Replacements in an antibody Fv against a DUF4160 domain-containing protein

The target is a DUF4160 domain-containing protein from Desulfovibrionaceae: MLVSGEKLISPTIHRINKIKISLNANDHNSPHIHVVSPDFIVLINIRTCEVFKGQARAAQLNDVLSWVKENQEWLLEEWEKRGK

The starting Fv, numbered sequentially along each chain: VH: QVQLTESGPGLVAPSQSLSITCTVSGFSLTKLRMHWVRQPPGKGLEWLVVIYDQGDADYNSALKSRLSISKDNSKSQVFLKMNSLQTDDTAMYYCARGVTMGYWGQGTTLTVSS VL: DIELTQSPATLSVTPGDSVSLSCRASQSVGGNLHWYQQKSHESPRLLIKYASIDGSGIPSRFSGSGSGTDFTLSINSVETEDFGMYFCQQSKSESYTFGGGTKLEIK

A model of the two together, with the target as the first chain:
């Protein structure tokens, strides 16, 4: 469905199977990523590596959270570039 | 495993220039920023410079006229140059990685003495 | 540049004591304040990032608090391996700065 003003979708920066991870340049809150799969949508804070919006079971997020922790500094770099 | 290793000349005379190298492994310099930080003997830490993933840099304003930083991504090396050395530039020089500086090298000692 | 003032300069304690170290910024750094431990003859070690988030592998007895200009590092029940220097550092500006440090020493 297209709404008036058409929603812009940020490019995927990483994939784990069917899970897409993206950074949204329009966000002015704390550094975070959008994590989207067919079964769930969550936002993860890059500084804490914790979900702060949306719901998913821990088993669905294990690989994502491990990847976020392992790549935290790169995600912070990419966030700062998009905030400028 | 992430490793950072500094190397440099050890001893230099006043008015000469410093060249030191940080060699890294376990990550790509194309993705993460690098810093130089120094510590005079018995004193605190002084941040000197950052080089960003794309090669641009920001410098400590008090030292900017004497510092330059560059890197060679393919060799995984970051280079610091400092001109017009004085005895108070004597310090341990560290490289460090990232926005939050979670990884540090062991440091290399510079002594500036006549 | 943003100046960071740490107090006290030296803190003498007995193992088991709980202590707080202060860092005050000359202007607001928001949450962009980090804490490092440096033991004798070692490189600095990141303890706390973004005022209150534990660094990797950091014991739970370390905690950080504050925002803006006034920050505290707390050590609950100091252990003998905790003696050394503690530095705060801000990353709000592109020109990072460190505080002058607090020496934690055995009484």
């Amino acid at each position: 469905m297209l709404v008036s003003g058409e929603k812009l979708i940020s490019p995927t920066i990483h994939r784990i199977n069917k899970i897409k991870i993206s950074l949204n340049a329009n966000d002015h809150n704390s550094p975070h990523i959008h994590v989207v799969s067919p079964d769930f949508i969550v936002l993860i804070n890059i500084r804490t590596c914790e979900v702060f919006k949306g719901q998913a079971r821990a088993a669905q997020l294990n690989d994502v959270l491990s990847w976020v922790k392992e790549n935290q500094e790169w995600l912070l770099e990419e966030w700062e570039k998009r905030g400028k | 495993q992430v490793q950072l290793t500094e190397s440099g000349p050890g001893l230099v005379a006043p008015s000469q220039s410093l060249s030191i190298t940080c060699t890294v492994s376990g990550f790509s310099l194309t993705k993460l920023r690098m810093h130089w930080v120094r510590q005079p003997p018995g004193k605190g830490l002084e941040w000197l410079v950052v080089i960003y993933d794309q090669g641009d840099a920001d410098y400590n304003s008090a030292l900017k006229s004497r510092l330059s930083i560059s890197k060679d991504n393919s060799k995984s090396q970051v280079f610091l140059k400092m001109n017009s050395l004085q005895t108070d530039d004597t310090a341990m020089y560290y490289c460090a990685r990232g926005v939050t500086m979670g990884y540090w090298g062991q440091g290399t000692t510079l002594t500036v003495s006549s | 540049d943003i100046e960071l003032t740490q107090s006290p300069a030296t803190l003498s304690v007995t193992p088991g004591d709980s202590v707080s170290l202060s860092c005050r910024a000359s202007q607001s750094v928001g949450g962009n304040l980090h804490w490092y431990q440096q033991k004798s003859h070692e490189s600095p070690r990141l303890l706390i990032k973004y005022a209150s988030i534990d660094g990797s592998g950091i014991p739970s007895r370390f905690s950080g608090s504050g925002s803006g200009t006034d920050f505290t590092l707390s050590i609950n029940s100091v252990e003998t391996e905790d003696f050394g220097m503690y530095f705060c550092q801000q990353s709000k500006s592109e020109s990072y700065t460190f505080g002058g440090g607090t020496k934690l020493e055995i009484k």

All structures and outcomes here are computed by a structural model, and none has been verified by measurement.

The binder bearing VH L32I and VL Y50M is predicted to stick to the target far worse than the reference, meaning the best design so far, here the starting Fv. In the reference, VH L32 in CDR-H1 rests against target E73 and W74, and VL Y50 in CDR-L2 against target R47 and L76. Isoleucine branches closer to the backbone than leucine, and methionine has no flat ring, so either could spoil the fit. The variant has no reliable pose from which to read new contacts.

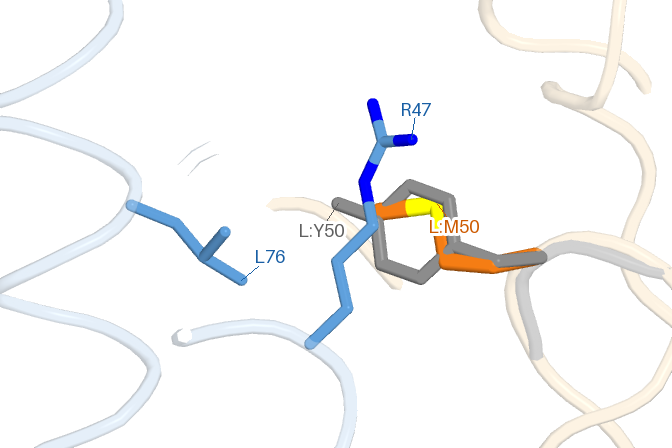
VL Y50M overlaid on the reference pose beside target R47 and L76, with the old side chain gray, the new one orange and the target's residues blue. Throughout, dashed lines are the polar contacts of just the one model drawn; the discussion ignores those that don't recur across predictions.

The VH R33T and VH V99I variant is expected to lose much of its affinity. VH R33 forms salt bridges with target E77 and E80, which a short, neutral threonine cannot reproduce. VH V99, in CDR-H3, lies against target L76 and E77, where isoleucine may be too large. With no convincing placement for the variant, both explanations remain inferences.

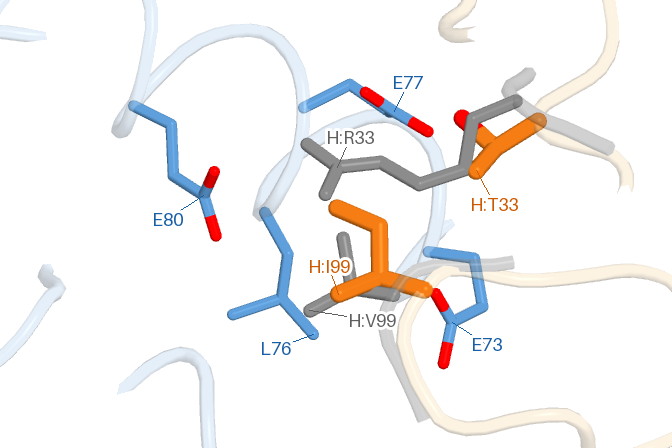
VH R33T and V99I overlaid on the reference pose, with target E73, L76, E77 and E80.

The design with VH K31R, VL N32D and VL I53V is compared with the reference, and its predicted binding is judged better. VL N32 in CDR-L1 only grazes target R47, whereas aspartate forms a salt bridge with it. VH R31 leans on target W74 as the lysine did, and VL V53 keeps target T48 while letting go of R47. The new charge pair is a plausible source of the gain, though it is not tested alone. All three replacements enter the reference.

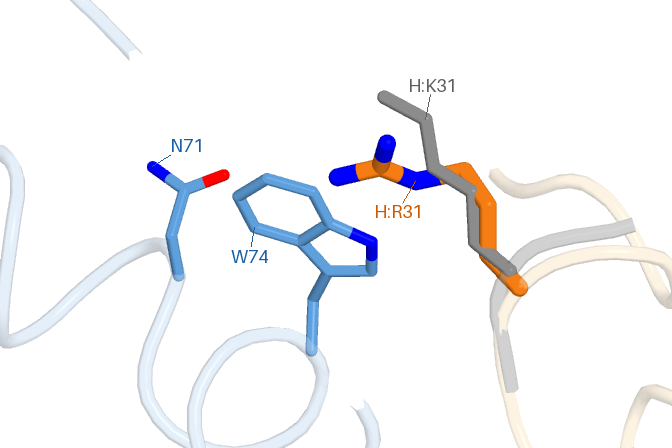
VH K31R with target N71 and W74.

When VH V99K and VL K49N are applied, modelled contact with the target weakens sharply, and no dependable pose emerges. Lysine puts a long, charged chain where VH V99 meets the hydrophobic target L76. VL K49, a framework residue, hydrogen-bonds to target Q72, and the shorter asparagine may not reach.

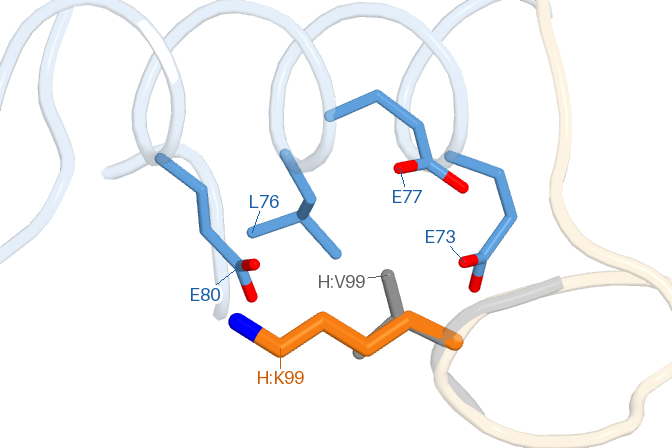
VH V99K overlaid on the reference pose, with target E73, L76, E77 and E80.

If you make VH R33L and VH V99G, predicted binding drops steeply. Leucine has no charge to offer target E77 and E80, and glycine removes the side chain that covers target L76 while probably loosening the loop. The model cannot place this variant with confidence.

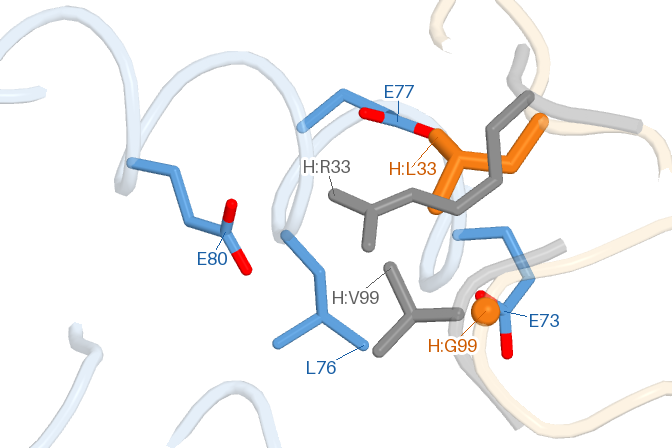
VH R33L and V99G overlaid on the reference pose, with target E73, L76, E77 and E80.

The computed outcome of VH L32N with VH V99T is a strongly destabilized complex, without a trustworthy pose. Both replacements roughly preserve size while adding polarity, one against target E73 and W74, the other against target L76. This suggests that at least one of these sites needs a nonpolar surface as well as the right shape.

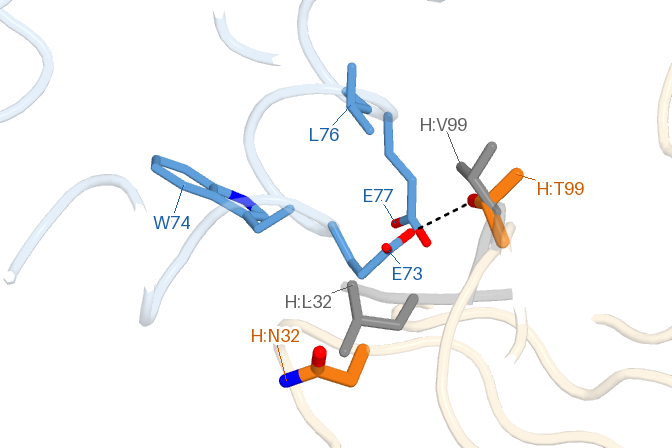
VH L32N and V99T with target E73, W74, L76 and E77.

The binder bearing VH A57T and VL Y50F is predicted to hold the target better than the reference. Phenylalanine sits against target R47 and L76 just as tyrosine does, so the hydroxyl appears dispensable. VH position 57, in CDR-H2, has no consistent contact with the target before or after. The contacts do not explain the gain, and both replacements are carried forward.

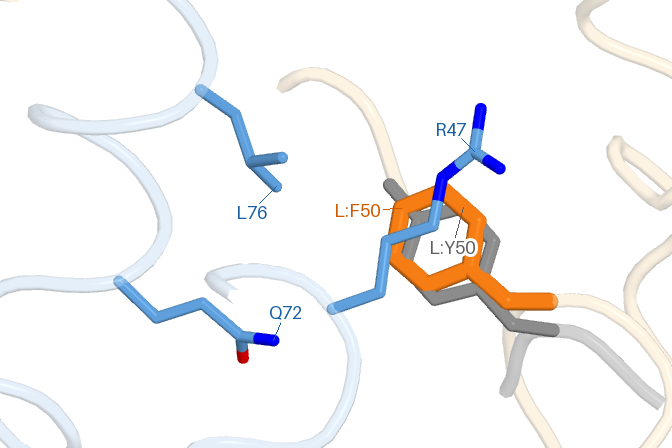
VL Y50F with target R47, Q72 and L76.

The variant with VH L32M, VH D53Y and VL V53I is expected to lose affinity. VH M32 still touches target E73 but no longer W74. VH D53, in CDR-H2, pairs with target K81 while lying close to the like charges of target E77 and E78; tyrosine trades that for packing on E77 and a hydrogen bond to E78. VL I53 regains target R47. The lost contacts with W74 and K81 may outweigh these additions, and the reference stands.

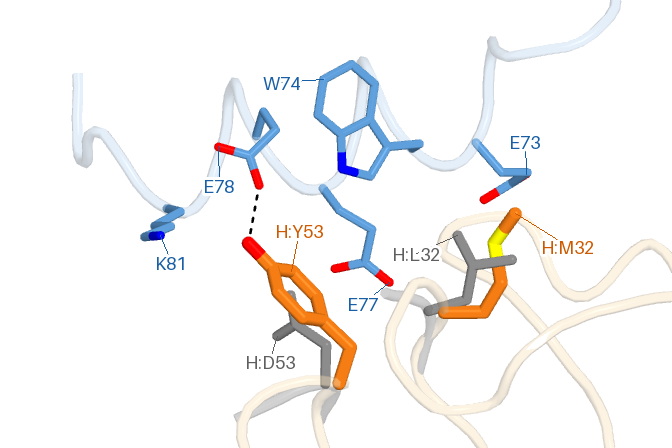
VH D53Y and L32M with target E73, W74, E77, E78 and K81.

Set against the reference, the VH D53H and VL F50A variant is judged far worse in predicted binding, and its position is uncertain. Alanine strips away the ring that meets target R47 and L76, probably leaving a gap. Histidine gives up the salt bridge to target K81 and adds bulk there.

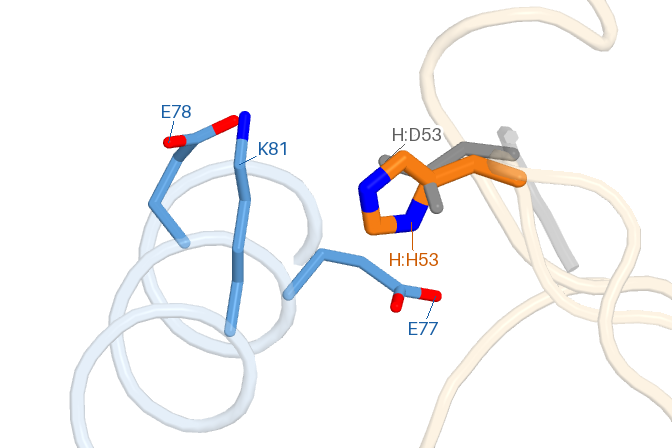
VH D53H with target E77, E78 and K81.

When VH R31Y and VL F50L are applied, the model expects a much weaker hold and settles on no clear pose. Tyrosine substitutes a rigid ring for the flexible, positive chain lying on target W74. Leucine keeps VL position 50 hydrophobic, but may lack the flat face that suits target R47.

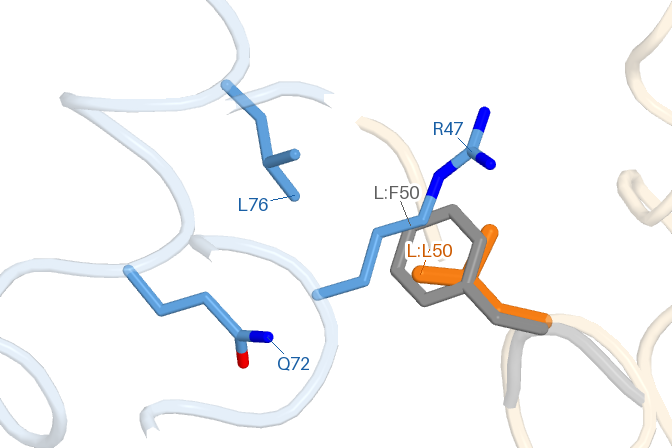
VL F50L overlaid on the reference pose, with target R47, Q72 and L76.

If you make VH D53P, VL D32H and VL F50L, computed binding falls a long way, leaving no credible pose. Target R47 stands to lose both its acidic partner and its aromatic neighbor. Proline also constrains the CDR-H2 backbone and has no polar side chain for target K81.

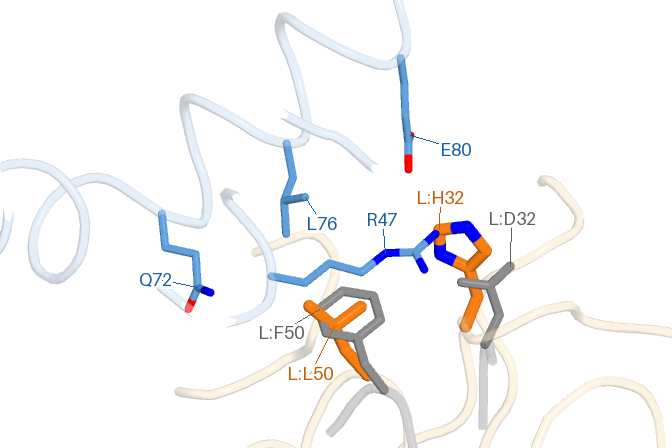
VL F50L and D32H with target R47, Q72, L76 and E80.

VH L32V together with VH R33Y is predicted to destabilize the complex severely. Valine may be too short to reach target W74, and tyrosine cannot form the salt bridges to target E77 and E80. As with threonine and leucine at VH position 33, there is no reliable pose, though each comes with a second replacement.

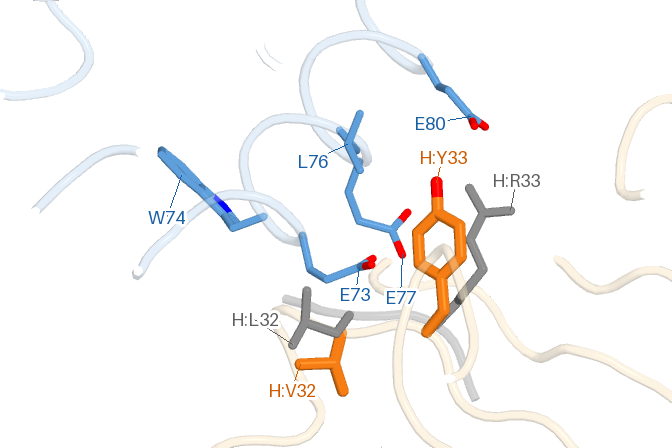
VH R33Y and L32V overlaid on the reference pose, with target E73, W74, L76, E77 and E80.

The binder bearing VL D32A and VL V53A is modelled as sticking far worse, with no assured placement. The first removes the salt bridge to target R47, and the second trims the side chain touching target T48. The starting Fv docks without that bridge, so its loss may not be the whole explanation.

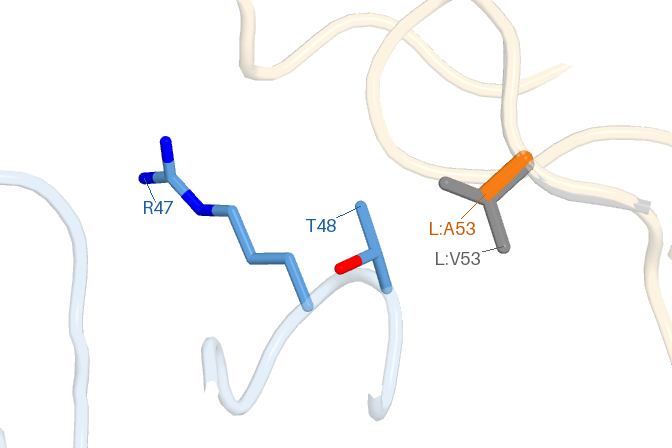
VL V53A overlaid on the reference pose, with target R47 and T48.

The variant with VH R31L, VH D53K and VH G98Y is expected to give up much of its affinity. Leucine shortens and neutralizes the side chain on target W74. Lysine might suit target E77 and E78, but it puts a like charge beside target K81. VH G98 only brushes target E73, yet a tyrosine could crowd CDR-H3. No firm pose helps to separate these possibilities.

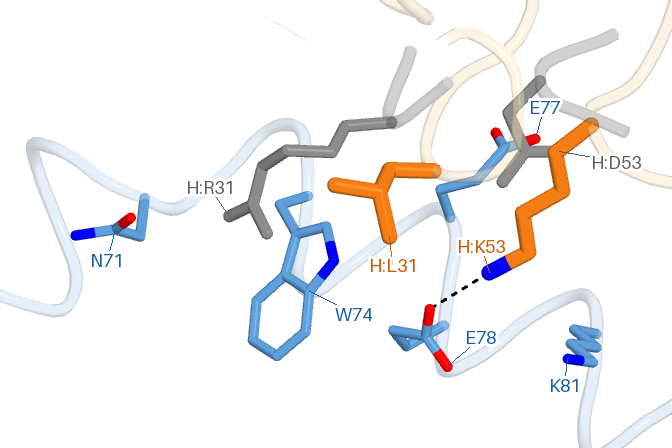
VH D53K and R31L with target N71, W74, E77, E78 and K81.

The design with VL K49L, VL F50D and VL V53Q is judged far below the reference in computed binding, and cannot be placed reliably. Leucine cannot make the side-chain hydrogen bond to target Q72, and glutamine puts a longer, polar group by target T48. Aspartate could attract target R47, but is a poor substitute for a ring against target L76.

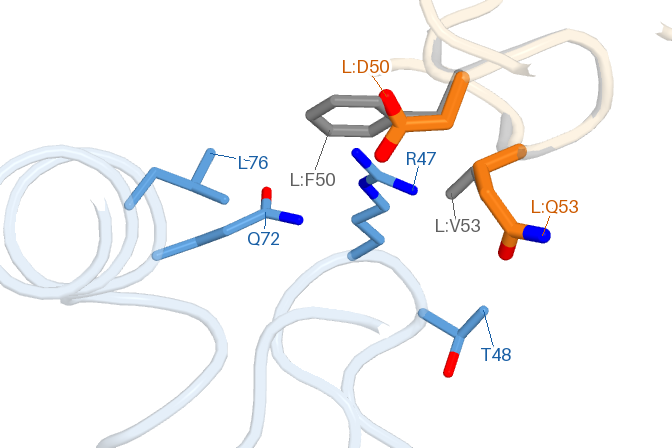
VL F50D and V53Q overlaid on the reference pose, with target R47, T48, Q72 and L76.

When VH G98N and VH T100V are applied, predicted contact weakens greatly and the pose becomes doubtful. VH T100 hydrogen-bonds to target E73 through both backbone and side chain, and valine has a similar shape without the hydroxyl. Asparagine may also disturb a loop conformation that glycine allows.

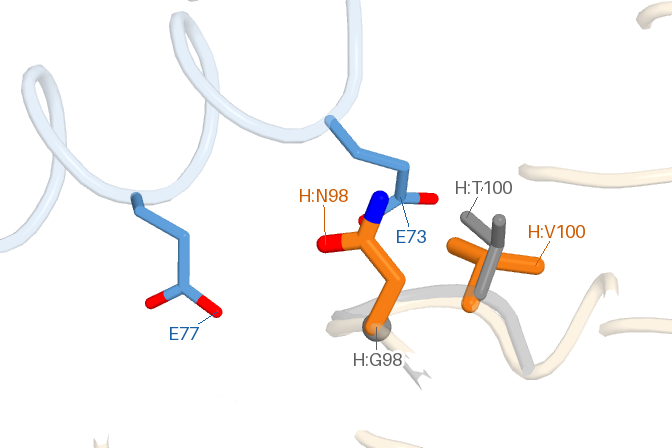
VH G98N and T100V overlaid on the reference pose, with target E73 and E77.

If you make VH L32I and VL F50Y, modelled binding goes down sharply, with no secure pose. Tyrosine at VL position 50 sits against target R47 and L76 in earlier, well-placed designs. Suspicion therefore falls on VH I32, also present in the first design tried, whose branching may fit poorly by target E73 and W74.

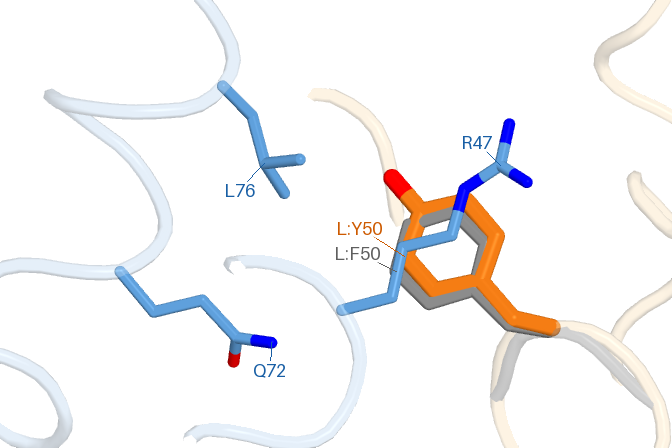
VL F50Y overlaid on the reference pose, with target R47, Q72 and L76.

The predicted outcome of VH D53T with VL S95P is a more stable complex. Threonine exchanges the salt bridge to target K81 for a hydrogen bond, rests against target E77, and removes a negative charge from beside E77 and E78. Unlike the tyrosine tried here, it plausibly eases repulsion while still engaging K81. VL position 95, in CDR-L3, makes no lasting target contact as either residue, though proline could stiffen the loop. Both replacements are kept.

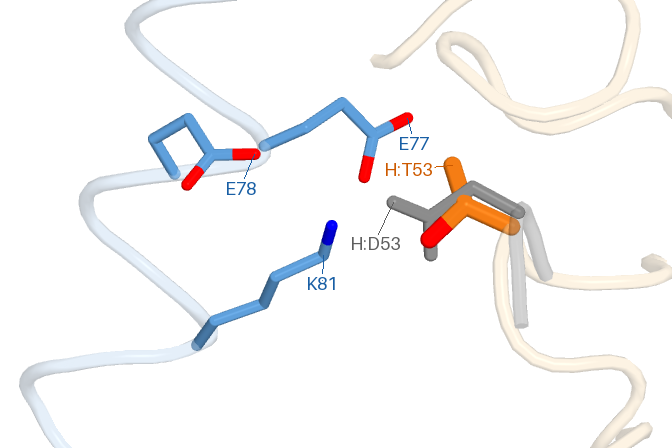
VH D53T with target E77, E78 and K81.

This design is the best overall, with a confidently modelled interface and far better predicted binding than the starting Fv. It carries VH K31R, D53T and A57T, and VL N32D, Y50F, I53V and S95P.

Its sequence is: VH: QVQLTESGPGLVAPSQSLSITCTVSGFSLTRLRMHWVRQPPGKGLEWLVVIYTQGDTDYNSALKSRLSISKDNSKSQVFLKMNSLQTDDTAMYYCARGVTMGYWGQGTTLTVSS VL: DIELTQSPATLSVTPGDSVSLSCRASQSVGGDLHWYQQKSHESPRLLIKFASVDGSGIPSRFSGSGSGTDFTLSINSVETEDFGMYFCQQSKSEPYTFGGGTKLEIK

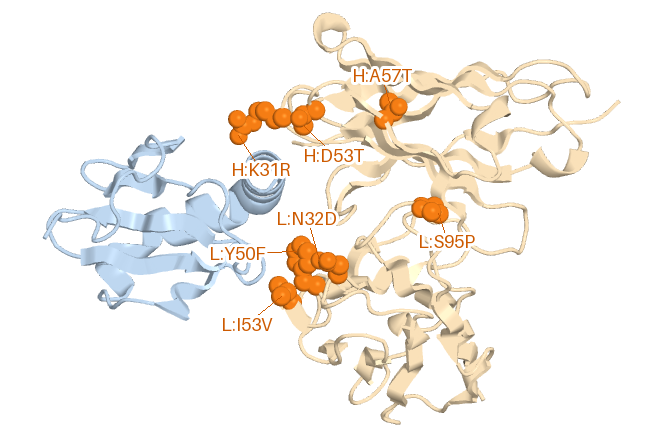
The whole final complex, with the target pale blue, the binder pale orange and side chains that differ from the start as orange spheres.

The predictions favor a binder that matches the charges of the target's helical stretch from N71 to K81 and fits closely over its nonpolar parts. VH R33 supplies a positive charge for target E77 and E80, and VH T100 a hydroxyl for target E73. VH L32 and a long basic residue at VH position 31 cover target W74, while VH V99 covers target L76. At target K81, the preferred design has a small, neutral hydrogen-bonding residue, VH T53, with VH Q54 packed alongside. The target's loop is best met by an acid at VL position 32 for R47, an aromatic ring at VL position 50 spanning R47 and L76, and a modest hydrophobic residue at VL position 53 for T48. VL K49 adds a hydrogen bond to target Q72.

Because every replacement comes with others, the cautions are inferences too. The predictions argue against removing the charge of VH R33, the hydroxyl of VH T100 or the ring at VL position 50, against adding a side chain at VH G98, and against even conservative changes to VH L32 and V99.